# Fitting a minibinder to an FMN reductase

An arginine stands on a helix of a bacterial NADPH-dependent FMN reductase, its positive charge right next to a greasy leucine. Nearby lie a valine-bearing loop and a strand with two prolines. This surface is the target for a 79-residue helical minibinder.

Target sequence: MTLKLNIIVASTRPGRQGPAVGDWFEEYARGHGAFEPVLLDLAKVGLPLYDEPRHPAMQQYEHEHTKRWAKSVAAGDAVVLVTPEYNHTMPPSLVNALDFVYKEWNYKPVGIVSYGGVSGGLRAAQTAREMAATLKMMPIPEGVPIPNFAQSIEEGRFKSNELIDASAKSMLDELAKWAKALKPLREPARTPEPAAA

Starting binder: RPLTLLDRVIYRLVALVQRYLSRNRRTRLRFIDVMEEVVRNAGDSRAAHRDLGRRLRRIADEDGVDAAELRAYLAELEQ

Folding the sequences together gives this model.
Amino acid sequence: MTLKLNIIVASTRPGRQGPAVGDWFEEYARGHGAFEPVLLDLAKVGLPLYDEPRHPAMQQYEHEHTKRWAKSVAAGDAVVLVTPEYNHTMPPSLVNALDFVYKEWNYKPVGIVSYGGVSGGLRAAQTAREMAATLKMMPIPEGVPIPNFAQSIEEGRFKSNELIDASAKSMLDELAKWAKALKPLREPARTPEPAAA
Amino acid sequence: RPLTLLDRVIYRLVALVQRYLSRNRRTRLRFIDVMEEVVRNAGDSRAAHRDLGRRLRRIADEDGVDAAELRAYLAELEQ
């Protein structure tokens, strides 16, 4: 079975360039071959500011937007977050999307394509890794930081280079290993009874 | 605008930091702070590259970083 990769484009502001990075990474991932990629653009997903009355671990969602998001998240075997760095952290849209569901994130590896100025978005990536761990995800060490990313945008398209491509390959290779290893943990357990044989 | 030599150094350093310091939050943040300071305050000169390499090596020494590829690159910058 081909593993599914959710590529989440985090930025939502007018004039964002996140889709250019996301489109590039989706194409790269498809060519890499370990996953069937699915692009989830948070601007198009359109989650309002968190509005569920119950703890997400209960999976008792009231709103249709939450149910749709839960289905989208649940369908993936691995996650890539494509995120800018805003004020040294991830954008509020990404925090919000991570908050909306819980069990649907569990036991999935996550890699981060971060972008920004000199930092390459690495501060945002750090914050995202910390939050992912609380969602029982596996934030892998491999990632794709893109410093000075505006210089990589030509005519609205992202132009990669050999350093970025090498980082993307390393991240996808590692994501595939973890996705295969963690998938059985998301399936109903076949637990032998302690006193039975 | 075309990439300067310092821009290329930053690309390489950011990639190495992510690869080898991803689980070392303190050291990663120290590296990023120094890189931003150097870019903000210095031109694209050999002296600036050596200063960057020296300052990052000192952090790596203090924090016990032993990633060979990273340390080799810092040594290259110091030359």

Every structure and outcome here is computed, and none has been confirmed by experiment. Each round compares a variant with the parent sequence, meaning the best design so far. Mutations are always in the binder, and residues numbered above 79 belong to the target.

## Round 1: Positions 11 and 36

The variant with tyrosine 11 to tryptophan and glutamate 36 to phenylalanine is predicted to have far lower affinity. In the parent sequence, Tyr11 rests against the target's Pro147 and Leu163 and hydrogen bonds to Ser152 and the Pro147 backbone. Glu36 touches Val118 and forms a salt bridge with that helical arginine, Arg123.

The variant cannot be placed reliably on the target. Added bulk or lost polar bonds at either position could be responsible.

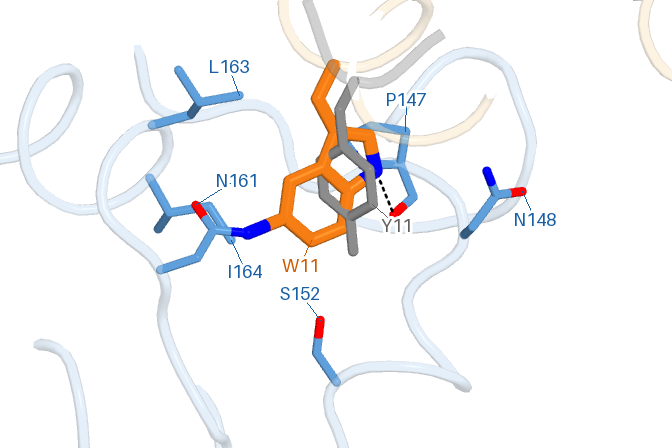
Tyrosine 11 to tryptophan, with the old side chain gray, the new one orange, and target residues including Pro147, Ser152 and Leu163 blue. In every panel, a dashed line is a polar contact in that particular model; some don't hold up in repeat predictions, and the text doesn't count them.

## Round 2: Positions 7 and 32

With aspartate 7 to lysine and isoleucine 32 to tyrosine, the modelled complex is much weaker. Asp7 only grazes the target's Asn148 and Gln151, whereas Ile32 nestles against Ser119, Leu122 and Arg123. No dependable binding arrangement emerges. A tyrosine ring may be too large for that spot, although the charge reversal could also contribute.

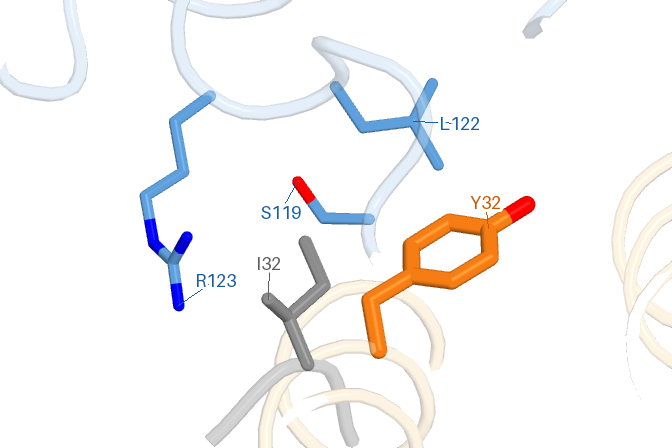
Isoleucine 32 to tyrosine, beside the target's Ser119, Leu122 and Arg123.

## Round 3: Position 33

The binder with aspartate 33 to leucine is expected to underperform the parent sequence. Asp33, on the second helix, makes another salt bridge to the target's Arg123, while leucine finds no lasting partner. Contacts also shift elsewhere, growing around Glu162 and fading around Pro141, but the lost charge pair is the simplest explanation.

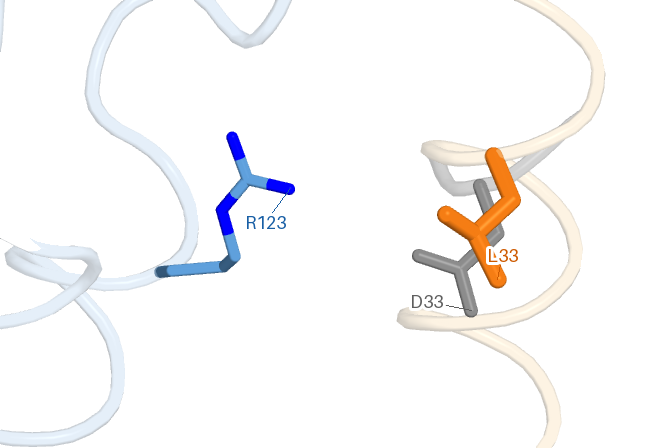
Aspartate 33 to leucine, near the target's Arg123.

## Round 4: Positions 7 and 25

After aspartate 7 to glutamate and arginine 25 to asparagine, predicted binding is about unchanged. The longer Glu7 reaches the target's Gln151 with a hydrogen bond. Asn25 gives up arginine's salt bridge to Glu130 and most of its contact with Gln126. The effects may cancel, or both may be small. Neither mutation is kept.

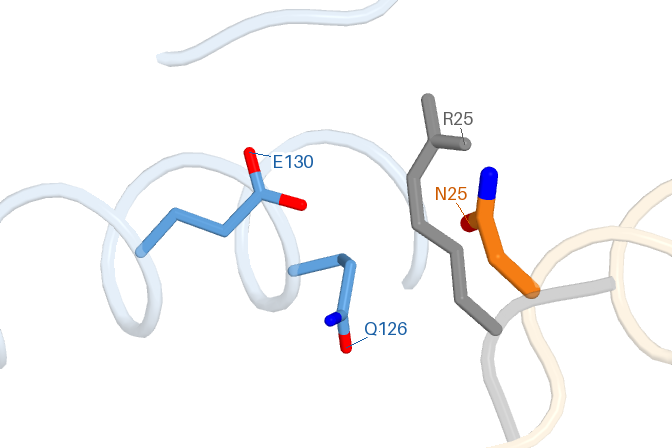
Arginine 25 to asparagine, with the target's Gln126 and Glu130.

## Round 5: Position 32

Changing isoleucine 32 to glutamine severely hinders computed binding. The binder no longer has a convincing position on the target, and this time a single mutation is responsible. Isoleucine's branched hydrocarbon probably suits the surface formed by Ser119, Leu122 and Arg123, where a polar amide would shed water for little return.

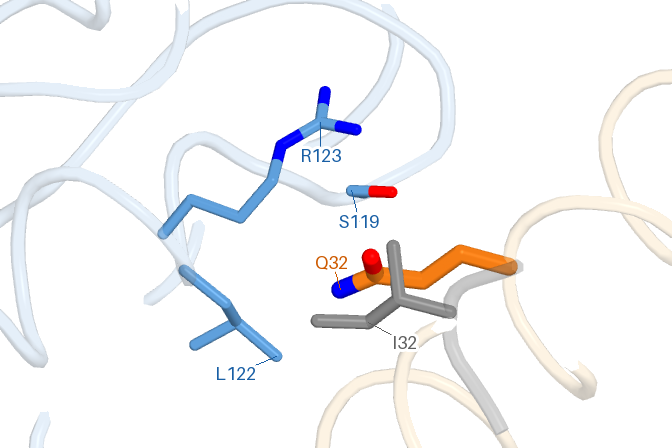
Isoleucine 32 to glutamine, among the target's Ser119, Leu122 and Arg123.

## Round 6: Position 14

The valine 14 to alanine form is predicted to grip the target more tightly. Val14, on the first helix, touches the target's Leu122, Pro145 and Pro147, and alanine keeps only the prolines. Elsewhere, however, Arg8 gains a salt bridge to Glu162, Arg12 meets Leu163, and Arg28 hydrogen bonds to the Leu122 backbone.

A smaller side chain may let the whole binder settle more comfortably. This variant becomes the parent sequence.

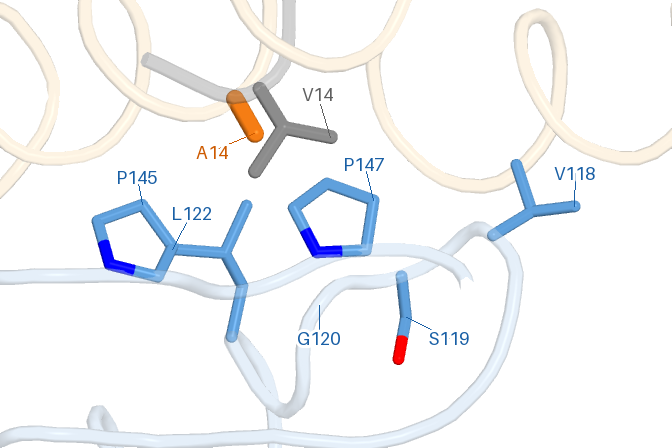
Valine 14 to alanine, facing the target's Leu122, Pro145 and Pro147.

## Round 7: Positions 11 and 36

Combining tyrosine 11 to tryptophan with glutamate 36 to tryptophan sharply lowers predicted affinity. Tyr11, which now also touches the target's Ile164, is replaced along with the acid that pairs with Arg123. As in round 1, the resulting complex is too uncertain to read, so the two large rings cannot be judged separately.

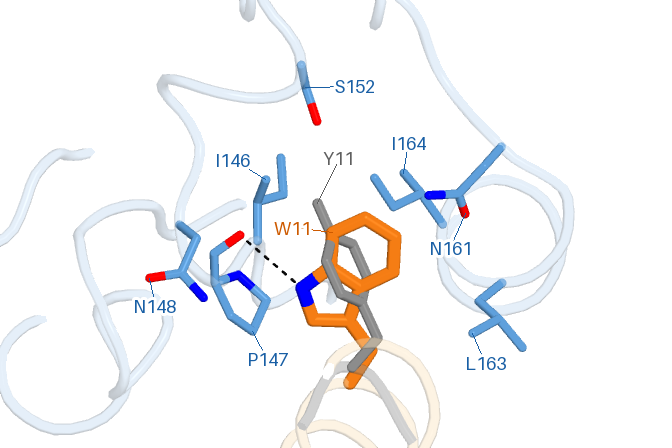
Tyrosine 11 to tryptophan, near the target's Pro147, Ser152, Leu163 and Ile164.

## Round 8: Positions 14 and 19

With alanine 14 to valine and arginine 19 to glycine, the complex is computed to hold together far less tightly. Val14 regains the target's Leu122, but Tyr11 and Arg12 lose Leu163, and Arg28 loses its backbone hydrogen bond. Glycine also removes Arg19's salt bridge to Glu142 and hydrogen bond to Ser170.

Undoing round 6 probably explains part of the drop. Glycine may add to it, both through the lost contacts and through its tendency to loosen helices.

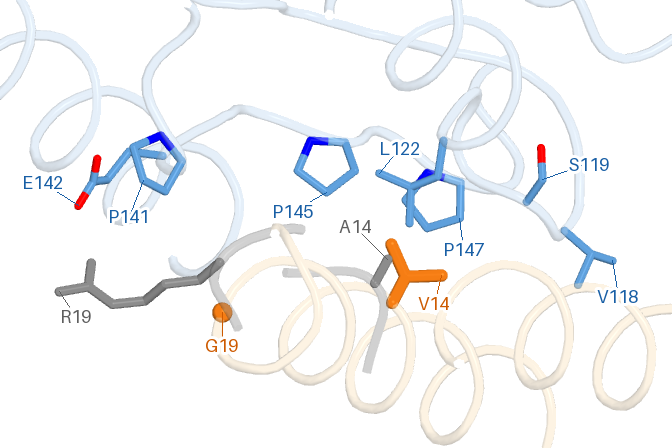
Alanine 14 to valine and arginine 19 to glycine, with the target's Leu122, Glu142, Pro145 and Pro147.

## Round 9: Positions 28 and 51

The binder with arginine 28 to leucine and aspartate 51 to glutamate is predicted to outbind the parent sequence. Leu28 still leans on the target's Gln126, though without arginine's hydrogen bonds. Position 51, on the third helix, makes no stable target contact either way. The binder's Ser22 leaves Pro141, meets Arg129 and hydrogen bonds to Gln126 through its own backbone.

Removing a positive charge near the target's arginine-bearing helix may help, but neither mutation is tested alone. Both are carried forward.

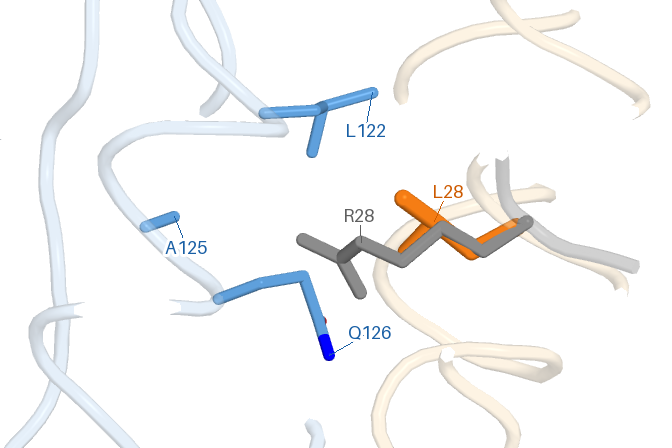
Arginine 28 to leucine, beside the target's Leu122, Ala125 and Gln126.

## Round 10: Positions 29 and 32

Modelled binding after leucine 29 to valine and isoleucine 32 to arginine is greatly reduced. Val29 preserves the contact with the target's Arg123. Arg32 keeps Ser119 but loses Leu122 and brings its positive charge close to Arg123. Repulsion and poorer packing are likely causes, consistent with round 5, though valine may share the blame.

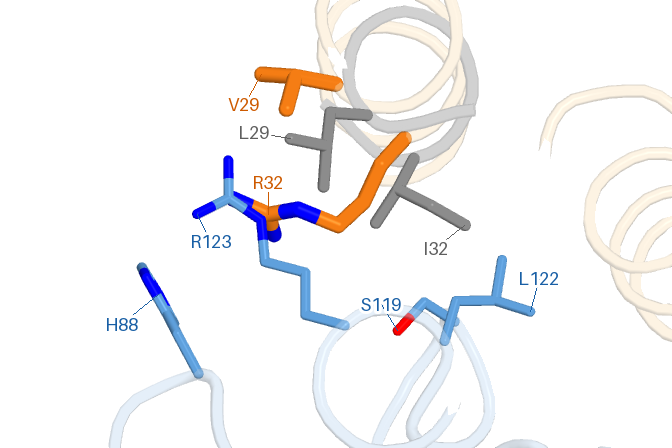
Isoleucine 32 to arginine and leucine 29 to valine, with the target's Ser119, Leu122 and Arg123.

## Round 11: Positions 15 and 28

Together, alanine 15 to threonine and leucine 28 to asparagine are roughly neutral for predicted binding. Either residue at 15 just skims the target's Pro145 and Ser167, and Asn28 lies against Gln126 as leucine does. Position 28 therefore seems not to require a hydrophobic side chain. The parent sequence stays.

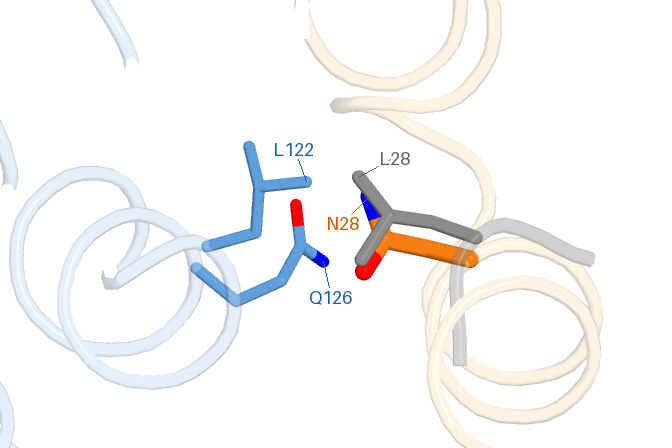
Leucine 28 to asparagine, next to the target's Leu122 and Gln126.

## Round 12: Positions 11 and 36

The form with tyrosine 11 to histidine and glutamate 36 to tryptophan is expected to grip less tightly. His11 still fits against the target's Pro147, Leu163 and Ile164 but makes neither of tyrosine's hydrogen bonds. Trp36 keeps Val118 and forfeits the Arg123 salt bridge. Since the packing survives, the missing polar bonds at one or both positions plausibly explain the decline.

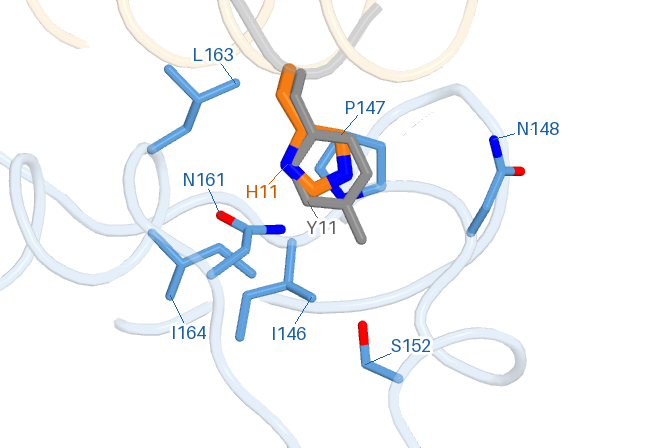
Tyrosine 11 to histidine, among the target's Pro147, Ser152, Leu163 and Ile164.

## Round 13: Positions 1 and 8

The variant with arginine 1 to valine and arginine 8 to valine roughly preserves computed affinity. Arg1's hydrogen bond to the target's Gln151 and Arg8's salt bridge to Glu162 give way to glancing contacts. Such bonds may be worth little where water competes for them. The valines are not adopted.

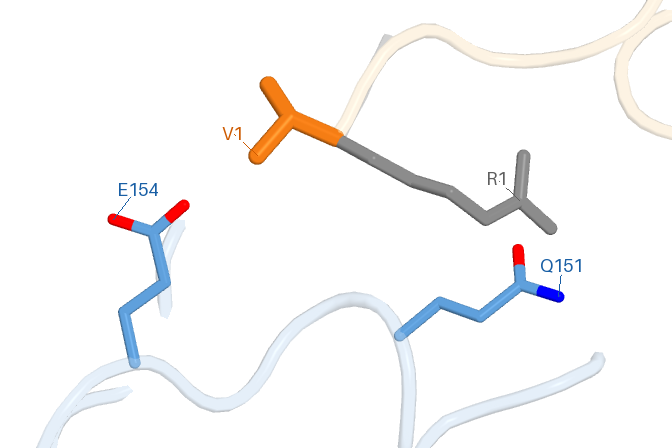
Arginine 1 to valine, near the target's Gln151 and Glu154.

## Round 14: Positions 18 and 49

Glutamine 18 to serine and histidine 49 to alanine give a tighter predicted complex. Gln18 presses on the target's Leu122, Gly143 and Pro145 and hydrogen bonds to the Pro141 backbone. Serine gives up that packing, keeps the bond and adds others to Arg129 and the Gly143 backbone.

A small hydroxyl seems well matched to these polar groups. Position 49 has no persistent target contact, though an indirect effect remains possible. Both mutations join the parent sequence.

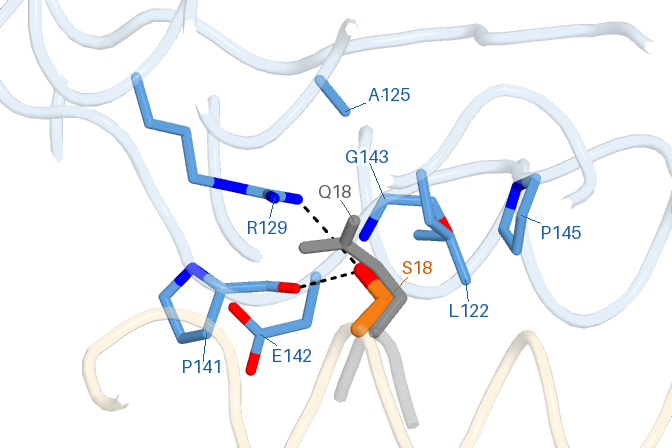
Glutamine 18 to serine, with the target's Arg129, Pro141 and Gly143.

## Round 15: Position 18

The binder with serine 18 to aspartate is predicted to fall short of the parent sequence. Aspartate forms a salt bridge with the target's Arg129 and restores glutamine's packing, but it loses the hydrogen bond to Pro141, and Ser22 slips off Arg129. The cost of holding a carboxylate near backbone oxygens may outweigh the new charge pair. Serine stays.

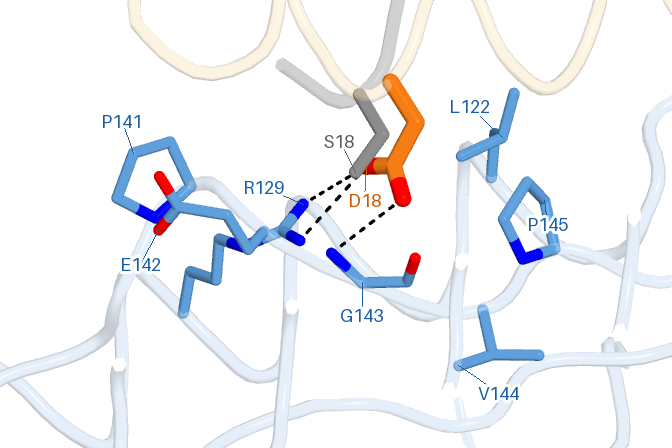
Serine 18 to aspartate, with the target's Arg129, Pro141, Gly143 and Pro145.

## What this target wants

The best design overall comes from round 14 and is predicted to bind far better than the start. It carries valine 14 to alanine, glutamine 18 to serine, arginine 28 to leucine, histidine 49 to alanine and aspartate 51 to glutamate.

Final binder: RPLTLLDRVIYRLAALVSRYLSRNRRTLLRFIDVMEEVVRNAGDSRAAARELGRRLRRIADEDGVDAAELRAYLAELEQ

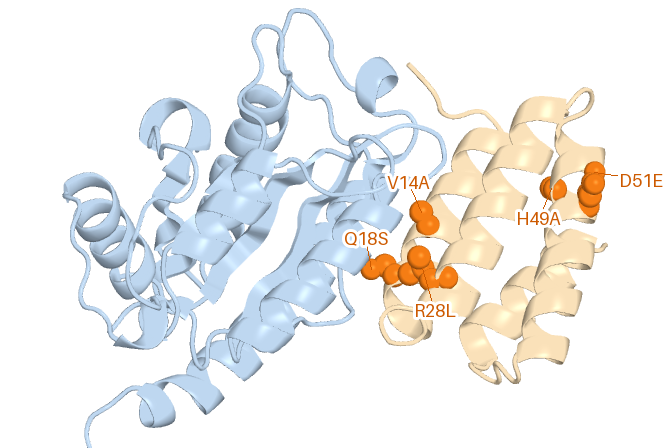
The final complex, with the target pale blue, the binder pale orange, and side chains that differ from the start as orange spheres.

On the binder's first helix, the predictions favor tyrosine at 11 to pack and hydrogen bond at the target's Pro147, a small alanine at 14 against the two prolines, and serine at 18 to bond with Arg129 and the nearby backbone. On the second helix, they favor hydrophobic isoleucine at 32 against Leu122, with acids at 33 and 36 pairing with Arg123. Leucine and asparagine both appear acceptable at 28, and positions 1, 8 and 15 look tolerant.

The predictions argue against polar, positive or aromatic replacements at 32, leucine at 33, valine at 14 and aspartate at 18. On the evidence of paired mutations only, they also discourage replacing Tyr11, putting rings at 36 or placing glycine at 19.